# Editing an antibody against a putative monooxygenase

The target, a putative monooxygenase from Roseisalinus antarcticus: MEQPVEQRLVAKITAVPGKEAELGQMLTRLVTDTRSEEGCLRYDLYQDPDDAGTWIFVENWASYEIWQKHVNGPGFQAFKKAIVGIAATGPYKFDDFA

The starting antibody Fv: VH: EVKLEESGGGLVQPGGSMKLSCAASGFTFDFYAMDWVRQSPEKGLEWVAEILPESNNPAIHYAESVKGRFTVSRDDSKSSVYLQMNSLRAEDTGIYYCSGIVFKYWGQGTLVTVSA VL: QVVLTQSPGIMSASPGEKVTITCSASSSVDDMYWFQQKPGTSPKLWIYSTSYLNSGVPARFRGSGSGTSYSLTISRMEAEDAATYYCQQDDGDTVTFGGGTKLEIK

Folding the sequences together gives this model.
């Protein structure tokens, strides 16, 4: 039987100008909630030192299916609703390459 | 553990007013939309109102049946959501639930009875 | 507003029987949610985003559908599955629930 393949990815999100602090608070809370999800192996938030409105998530999930449950789950859907007018772009997903 | 607890229900006459409260704990309350849903034998589950997280101007939505009579509000410092119900009618009778995180969590409900 | 019509309103099933409950929307919706409720208790989120089982939901449950036609299926009925099931949608402004399907064990 095939074993699940760990998913490693990065996501980028950028604030509407003037909403940088508000987005940062929301992202920090998303980190806390997401780290408690089954199959979340890593969920870390980094801020661009040259752009206070841009953040990067570094994410490890136990499988692709678990990541799909996360992005389609009530917590992430509630987050997407809450950031309307707060985030200008993203979140954009980048898969590991090497 | 996530916990939602409604209070404030009871008996009220048609045309009267009542305010329900919902106290939340165990999650990041100010991050999430909160909803009120009511239930009666005649209508089953019926969504009433939703209030999105506080920002300068949080979005609020109402079911058509309650617009103009009900007002939803929240106090993030108290992790609480409220439903002010005015001009109550017999058809508003039911169990009122608060719910959070896209209806993932529900309180136990509080009974509102509108009867002469 | 989107009207959700559940079928059947009431049904019975024997243990091991396949059960299908349908939810028809008056206009196209993006996703469907399902709730289970037993007497004297609050509704419980059962299936989210059409096909994903909530934590603790047995694997015998399946959600499917798109557009205006959605279903909840139990591959093999068990006594504990007897409950009322509601479908629900959110079009961004308003939330509506189906009328419920009461599922009884024979």
């Amino acid at each position: 039987m095939e074993q699940p393949v760990e998913q490693r990815l990065v996501a980028k999100i950028t604030a509407v100008p003037g909403k940088e602090a508000e987005l940062g608070q929301m992202l920090t809370r998303l980190v806390t909630d997401t780290r408690s999800e089954e199959g979340c192996l890593r969920y870390d938030l980094y801020q661009d030192p040259d752009d206070a409105g841009t953040w990067i998530f570094v994410e490890n999930w136990a499988s692709y299916e678990i990541w799909q449950k996360h992005v389609n789950g009530p917590g992430f859907q509630a987050f997407k609703k809450a950031i309307v007018g707060i985030a200008a772009t993203g979140p954009y997903k980048f898969d590991d390459f090497a | 553990e996530v916990k939602l607890e409604e209070s404030g229900g009871g008996l009220v006459q048609p045309g009267g007013s009542m305010k329900l409260s919902c106290a939340a704990s165990g999650f990041t309350f100010d991050f999430y939309a909160m909803d009120w849903v009511r239930q009666s034998p005649e209508k089953g589950l019926e969504w009433v109102a939703e209030i999105l997280p506080e920002s300068n101007n949080p979005a609020i939505h109402y079911a058509e049946s309650v617009k103009g009579r009900f007002t939803v509000s929240r106090d993030d410092s108290k992790s609480s959501v409220y439903l002010q119900m005015n001009s109550l009618r017999a058809e508003d009778t039911g169990i009122y639930y608060c719910s959070g995180i896209v209806f993932k969590y529900w309180g136990q409900g509080t009974l509102v009875t509108v009867s002469a | 507003q989107v009207v959700l019509t559940q079928s059947p309103g009431i049904m019975s099933a024997s243990p091991g029987e396949k059960v299908t409950i349908t939810c028809s929307a008056s206009s196209s919706v993006d996703d469907m949610y399902w709730f289970q409720q037993k007497p004297g208790t609050s509704p419980k989120l059962w299936i989210y985003s059409t096909s994903y089982l909530n934590s603790g939901v047995p694997a015998r449950f399946r959600g499917s559908g798109s557009g205006t036609s959605y279903s909840l299926t139990i591959s093999r009925m068990e006594a504990e599955d007897a409950a009322t099931y509601y479908c629900q949608q959110d079009d961004g402004d308003t939330v509506t629930f189906g009328g419920g399907t009461k599922l009884e064990i024979k």

The site is mostly helical, spanning target residues E22 to E38 and Q68 to I86. All structures and changes in binding here are computed, not measured. Numbering is sequential along each chain, and residues not marked heavy-chain or light-chain belong to the target. Each candidate is compared with the reference, the best design so far, which is initially the starting antibody.

## Heavy-chain T28S, I101R and V102L

These edits alter CDR-H1 and CDR-H3. The starting antibody cannot be placed reliably on the target, so its contacts are unknown. Is this candidate better, worse or tied?

Prediction: Worse. Its placement is also uncertain, leaving no contacts to explain the result.

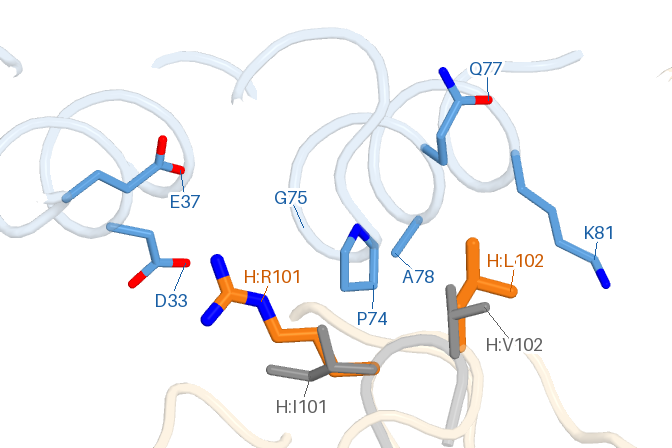
Heavy-chain V102L and I101R near target D33, P74 and A78, with old side chains gray, new ones orange and target residues blue. The close-ups each come from a single predicted structure, whose polar contacts are dashed; the discussion ignores those that don't recur across predictions.

## Heavy-chain F31N and K104E

These edits put an amide in CDR-H1 and reverse a charge in CDR-H3, again with no known contacts beforehand. Are they harmful or helpful?

Prediction: Helpful, apparently, and both are kept. A defined pose emerges. Heavy-chain N31 hydrogen-bonds to R29 and the M26 backbone and touches F79, while heavy-chain E104 rests against P74. The amide offers hydrogen bonds that phenylalanine cannot, though either edit could be responsible.

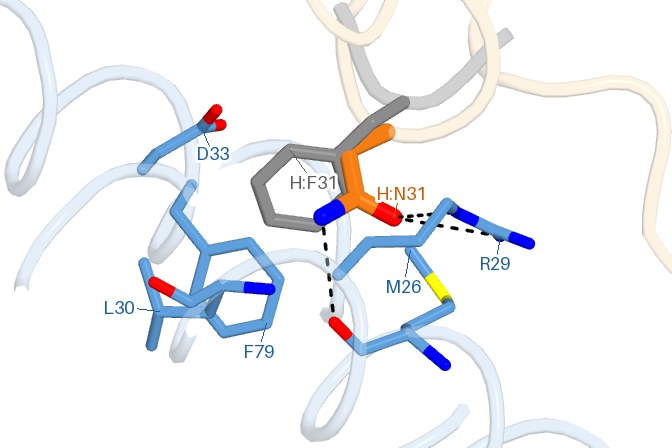
Heavy-chain F31N with target M26, R29 and F79.

## Heavy-chain N56Q and V102L

Heavy-chain N56, in CDR-H2, makes no lasting contact, and heavy-chain V102 touches A78. Does lengthening both strengthen binding?

Prediction: Yes, stronger binding results, and both edits carry forward. The glutamine meets A82 and hydrogen-bonds to its backbone, and the leucine covers Q77 as well as A78. Extra reach probably outweighs the contacts lost between heavy-chain E50 and K81 and between heavy-chain I101 and A78.

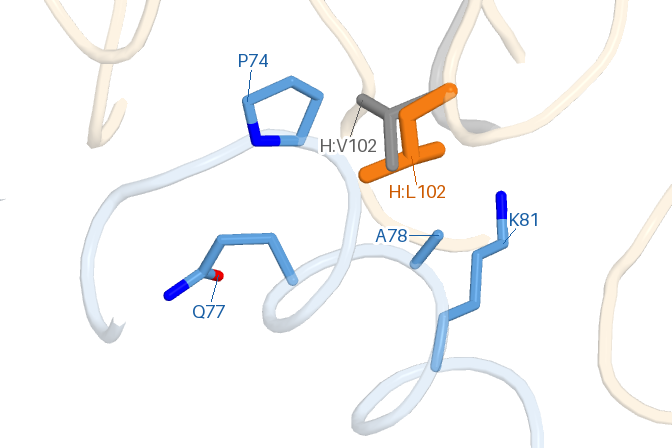
Heavy-chain V102L with target P74, Q77, A78 and K81.

## Heavy-chain Y32F

Heavy-chain Y32, in CDR-H1, hydrogen-bonds to D33 and lies against A78 and F79. How does the candidate bind without the hydroxyl?

Prediction: About as the reference does, so the edit is not kept. The ring retains A78 and F79, and the heavy-chain S55 backbone gains a hydrogen bond to E22. The lost bond to D33 seems dispensable.

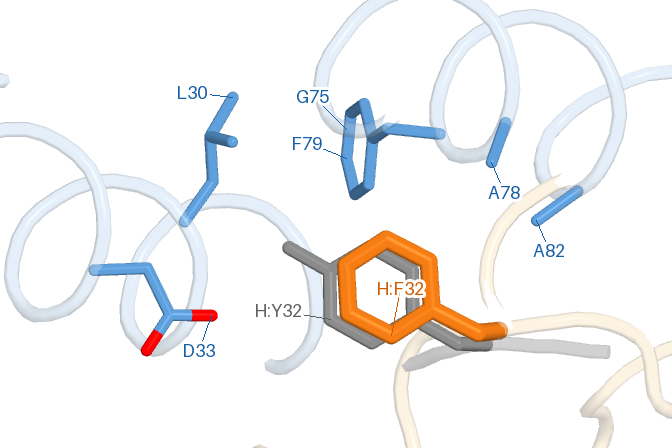
Heavy-chain Y32F with target D33, A78 and F79.

## Heavy-chain I101A and light-chain Y48W

Heavy-chain I101 grazes P74, G75 and A78. Light-chain Y48, a framework residue, lies along N72, G73 and P74. Is shrinking one and enlarging the other better, worse or a tie?

Prediction: Much worse, with no dependable pose. Tryptophan may crowd the target's backbone, or alanine may leave a gap.

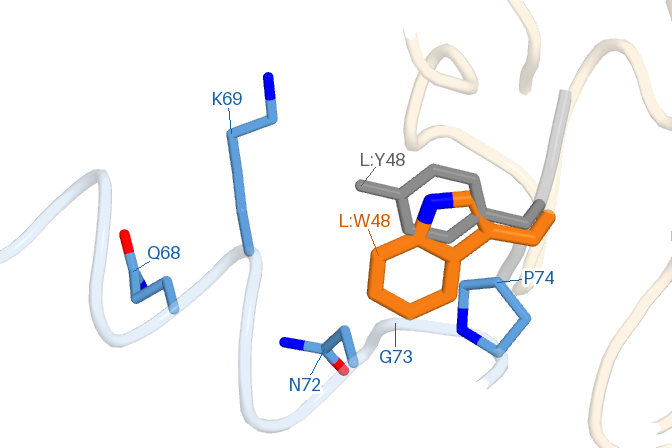
Light-chain Y48W near target N72, G73 and P74, laid onto the earlier design's pose.

## Heavy-chain S55K and L102W, light-chain S49L

Heavy-chain S55, in CDR-H2, hydrogen-bonds to E22, and heavy-chain L102 covers Q77 and A78. Light-chain S49, in CDR-L2, hydrogen-bonds to the N72 backbone. Is enlarging all three harmful or helpful?

Prediction: Very harmful, apparently. The placement becomes uncertain. Crowding and the loss of two hydroxyls are plausible causes, but no single edit can be blamed.

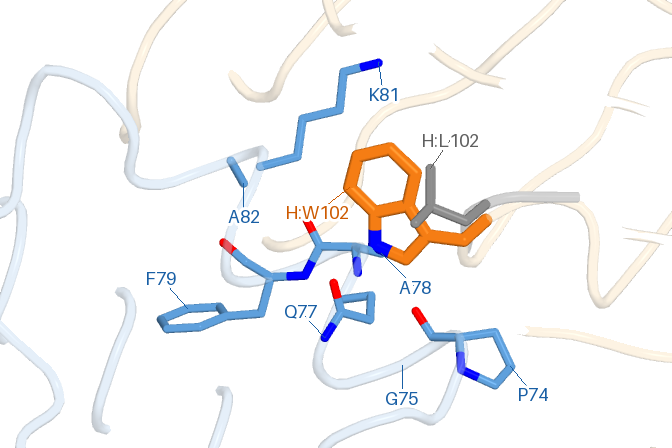
Heavy-chain L102W near target Q77, A78 and K81, laid onto the earlier design's pose.

## Heavy-chain T28L and Y32S

Heavy-chain T28 touches R29 and hydrogen-bonds to D33. Heavy-chain Y32 also bonds to D33, with its ring against A78 and F79. Do these edits tighten binding?

Prediction: No, binding weakens sharply, and no clear pose remains. Leucine cannot offer D33 a side-chain hydrogen bond, and serine probably leaves the ring's space empty.

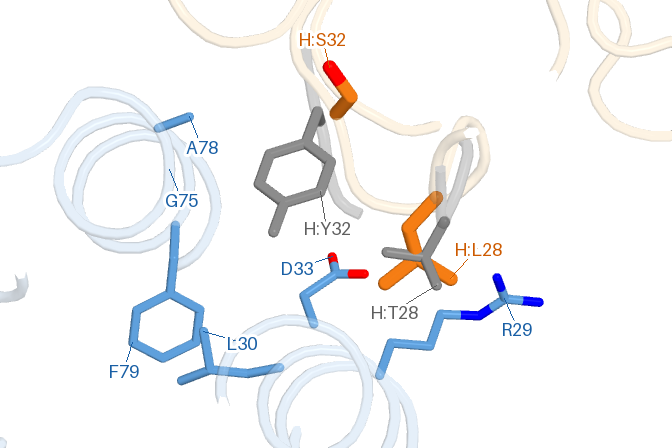
Heavy-chain T28L and Y32S with target R29, D33, A78 and F79.

## Heavy-chain Y32I and light-chain Y52L

Heavy-chain Y32 meets D33, A78 and F79. Light-chain Y52, in CDR-L2, touches K69 and hydrogen-bonds to N72. How does the candidate bind with aliphatic replacements?

Prediction: Far more weakly than the reference, without a reliable placement. Greasiness alone may not replace a flat ring at one or both positions.

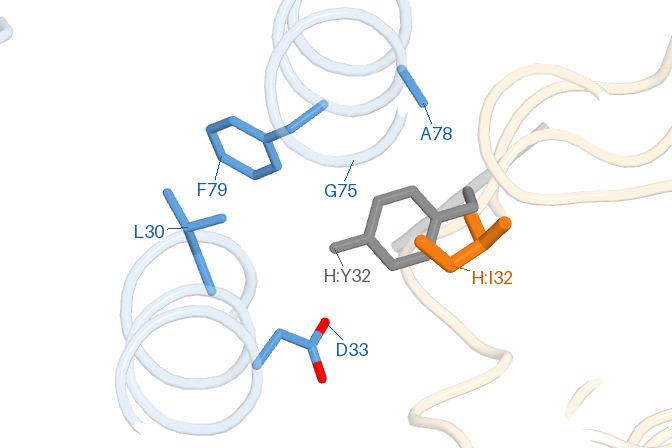
Heavy-chain Y32I near target D33, A78 and F79, laid onto the earlier design's pose.

## Heavy-chain L52Y and Q56D, light-chain Y52R

Heavy-chain L52, in CDR-H2, only brushes K81. Heavy-chain Q56 bonds to the A82 backbone, and light-chain Y52 meets K69 and N72. Better, worse or a tie?

Prediction: Much worse, and the pose is unresolved. Aspartate normally cannot donate a hydrogen bond to a backbone carbonyl, and arginine may repel K69. The added tyrosine could also contribute.

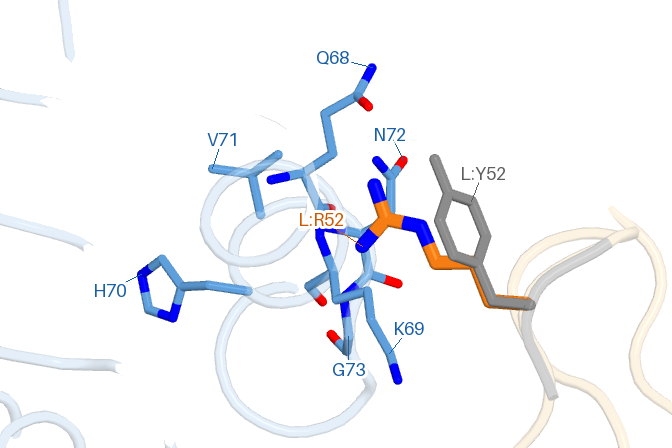
Light-chain Y52R near target Q68, K69 and N72, laid onto the earlier design's pose.

## Heavy-chain L52V

This edit shortens the leucine that brushes K81. Is it harmful or helpful?

Prediction: Strongly harmful, apparently, leaving no trustworthy pose. So slight a contact does not explain this; the leucine may instead support the shape of CDR-H2.

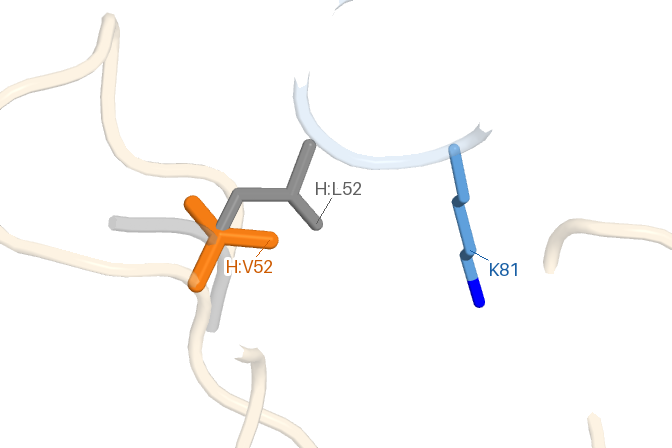
Heavy-chain L52V with target K81.

## Heavy-chain Q56S and L102V

Heavy-chain Q56 touches and hydrogen-bonds to A82, while heavy-chain L102 spans Q77 and A78. Do shorter side chains strengthen binding?

Prediction: No, binding weakens. Serine keeps the backbone bond but loses the packing against A82, and valine no longer reaches Q77. Heavy-chain Y32 also trades packing against F79 for D33, and heavy-chain P53 gains M26. Reduced reach is again a likely factor.

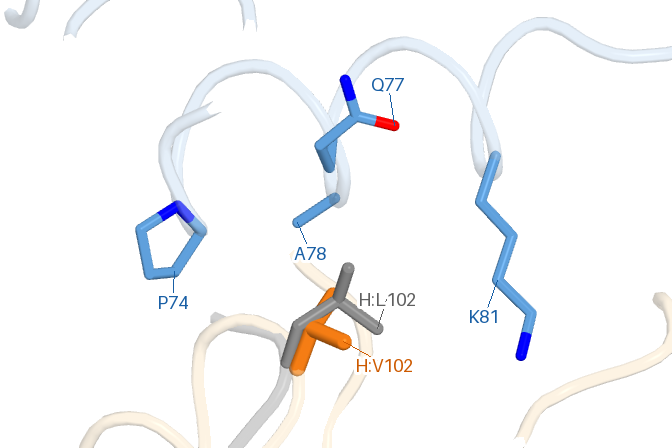
Heavy-chain L102V with target Q77, A78 and K81.

## Heavy-chain T28R and I101W

Heavy-chain T28 contacts R29 and D33, and heavy-chain I101 sits loosely by P74, G75 and A78. How does this bulkier candidate bind?

Prediction: Far more weakly than the reference, with its position in doubt. Arginine may be repelled by R29, or tryptophan may not fit.

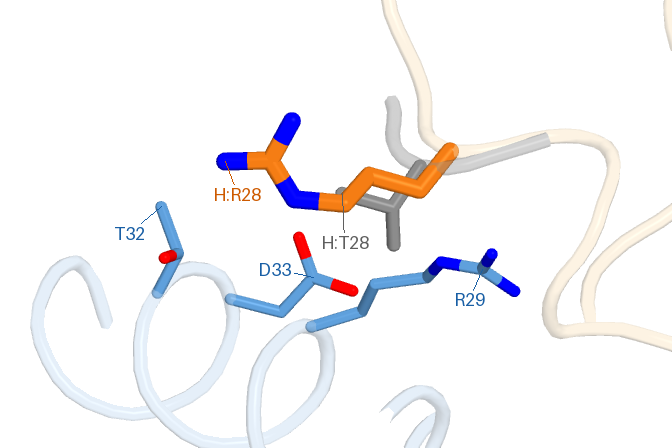
Heavy-chain T28R with target R29, T32 and D33.

## Heavy-chain I101R

Here only the isoleucine that skims P74, G75 and A78 changes. Is arginine better, worse or a tie?

Prediction: Much better, and it joins the reference. Arginine settles against G75 and A78, heavy-chain E54 gains I86, and the heavy-chain S55 backbone bonds to E22. A long, flexible side chain probably fits well here, and its charge may suit nearby D33. The first candidate also carried this edit, so the accompanying residues evidently matter.

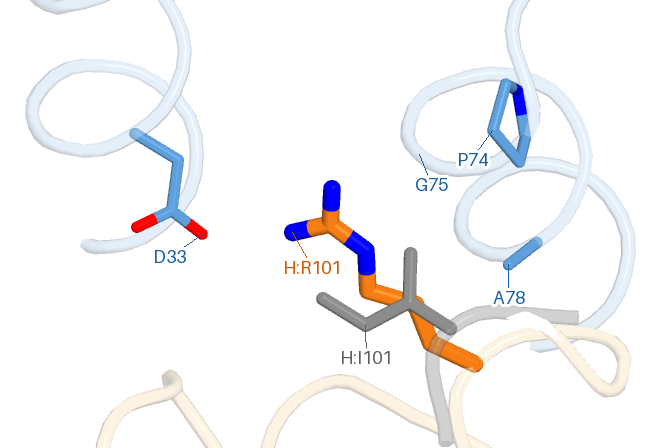
Heavy-chain I101R with target D33, P74, G75 and A78.

## Heavy-chain T28S and P58Y, light-chain Y52F

Heavy-chain T28 hydrogen-bonds to D33, and light-chain Y52 to N72. Heavy-chain P58, in CDR-H2, has no persistent contact. Are these edits harmful or helpful?

Prediction: Helpful, apparently, and all are kept. The serine bonds to D33 through both side chain and backbone, and also to the R29 backbone. The phenylalanine gives up a hydrogen bond but spreads across Q68, K69 and N72. The new tyrosine makes no lasting contact.

Heavy-chain S55 trades its E22 bond for one to the A82 backbone and nestles against M26 and I86. Heavy-chain E54 loses I86 and a salt bridge to K19. A closer overall fit may explain the gain, but the credit cannot be divided.

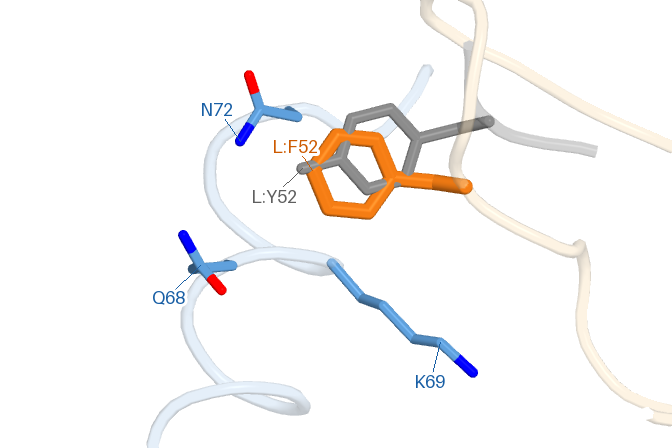
Light-chain Y52F with target Q68, K69 and N72.

## Heavy-chain S55L

Heavy-chain S55 now sits against M26 and I86 while bonding to the A82 backbone. Does leucine bring stronger binding?

Prediction: No, binding weakens greatly. Leucine touches E22 and M26 but loses I86 and the hydrogen bond. Heavy-chain N31, P53 and L102 lose F79, A82 and P74 respectively, suggesting that the extra bulk displaces the antibody.

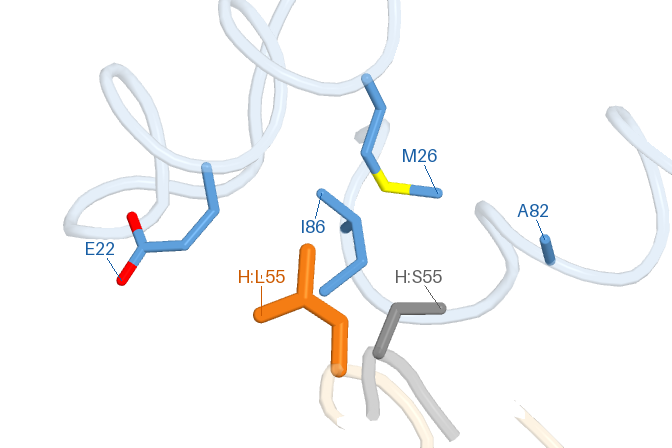
Heavy-chain S55L with target E22, M26, A82 and I86.

## What this target wants from a binder

The best design carries heavy-chain T28S, F31N, N56Q, P58Y, I101R, V102L and K104E, plus light-chain Y52F. It has a confidently modelled interface and is predicted to bind far better than the start.

Its sequence: VH: EVKLEESGGGLVQPGGSMKLSCAASGFSFDNYAMDWVRQSPEKGLEWVAEILPESQNYAIHYAESVKGRFTVSRDDSKSSVYLQMNSLRAEDTGIYYCSGRLFEYWGQGTLVTVSA VL: QVVLTQSPGIMSASPGEKVTITCSASSSVDDMYWFQQKPGTSPKLWIYSTSFLNSGVPARFRGSGSGTSYSLTISRMEAEDAATYYCQQDDGDTVTFGGGTKLEIK

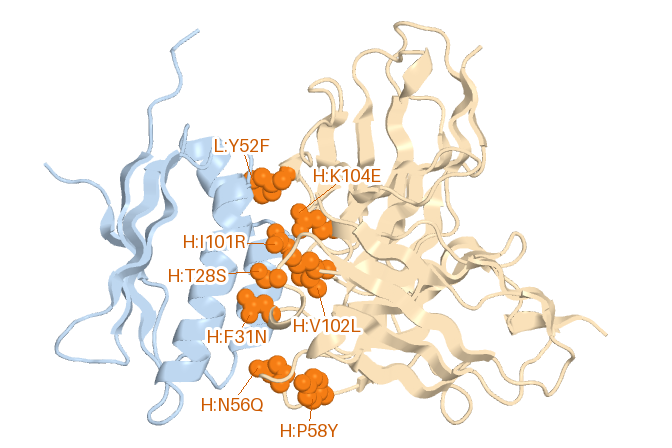
The final complex, with the target pale blue, the binder pale orange and side chains that differ from the start as orange spheres.

Around R29 and D33, the predictions favor small hydrogen-bonding residues at heavy-chain 28 and 31. They favor arginine at heavy-chain 101, which forms a salt bridge with D33 in the final model. Heavy-chain 32 appears to need a ring against A78 and F79, with the hydroxyl optional.

From P74 to I86, they favor leucine at heavy-chain 52 and 102, a compact serine at heavy-chain 55, and a glutamine at heavy-chain 56 that reaches the A82 and V84 backbones. Heavy-chain E104 meets P74, and heavy-chain E50 pairs with K81. Along Q68 to P74, they favor rings at light-chain 48 and 52, with light-chain S49 bonding to the N72 backbone.

The clearest edits to avoid are heavy-chain L52V and S55L, each predicted to be very costly alone. Adding tryptophan or replacing the contacting rings with non-aromatic residues also looks unfavorable, though those edits appear only in combinations.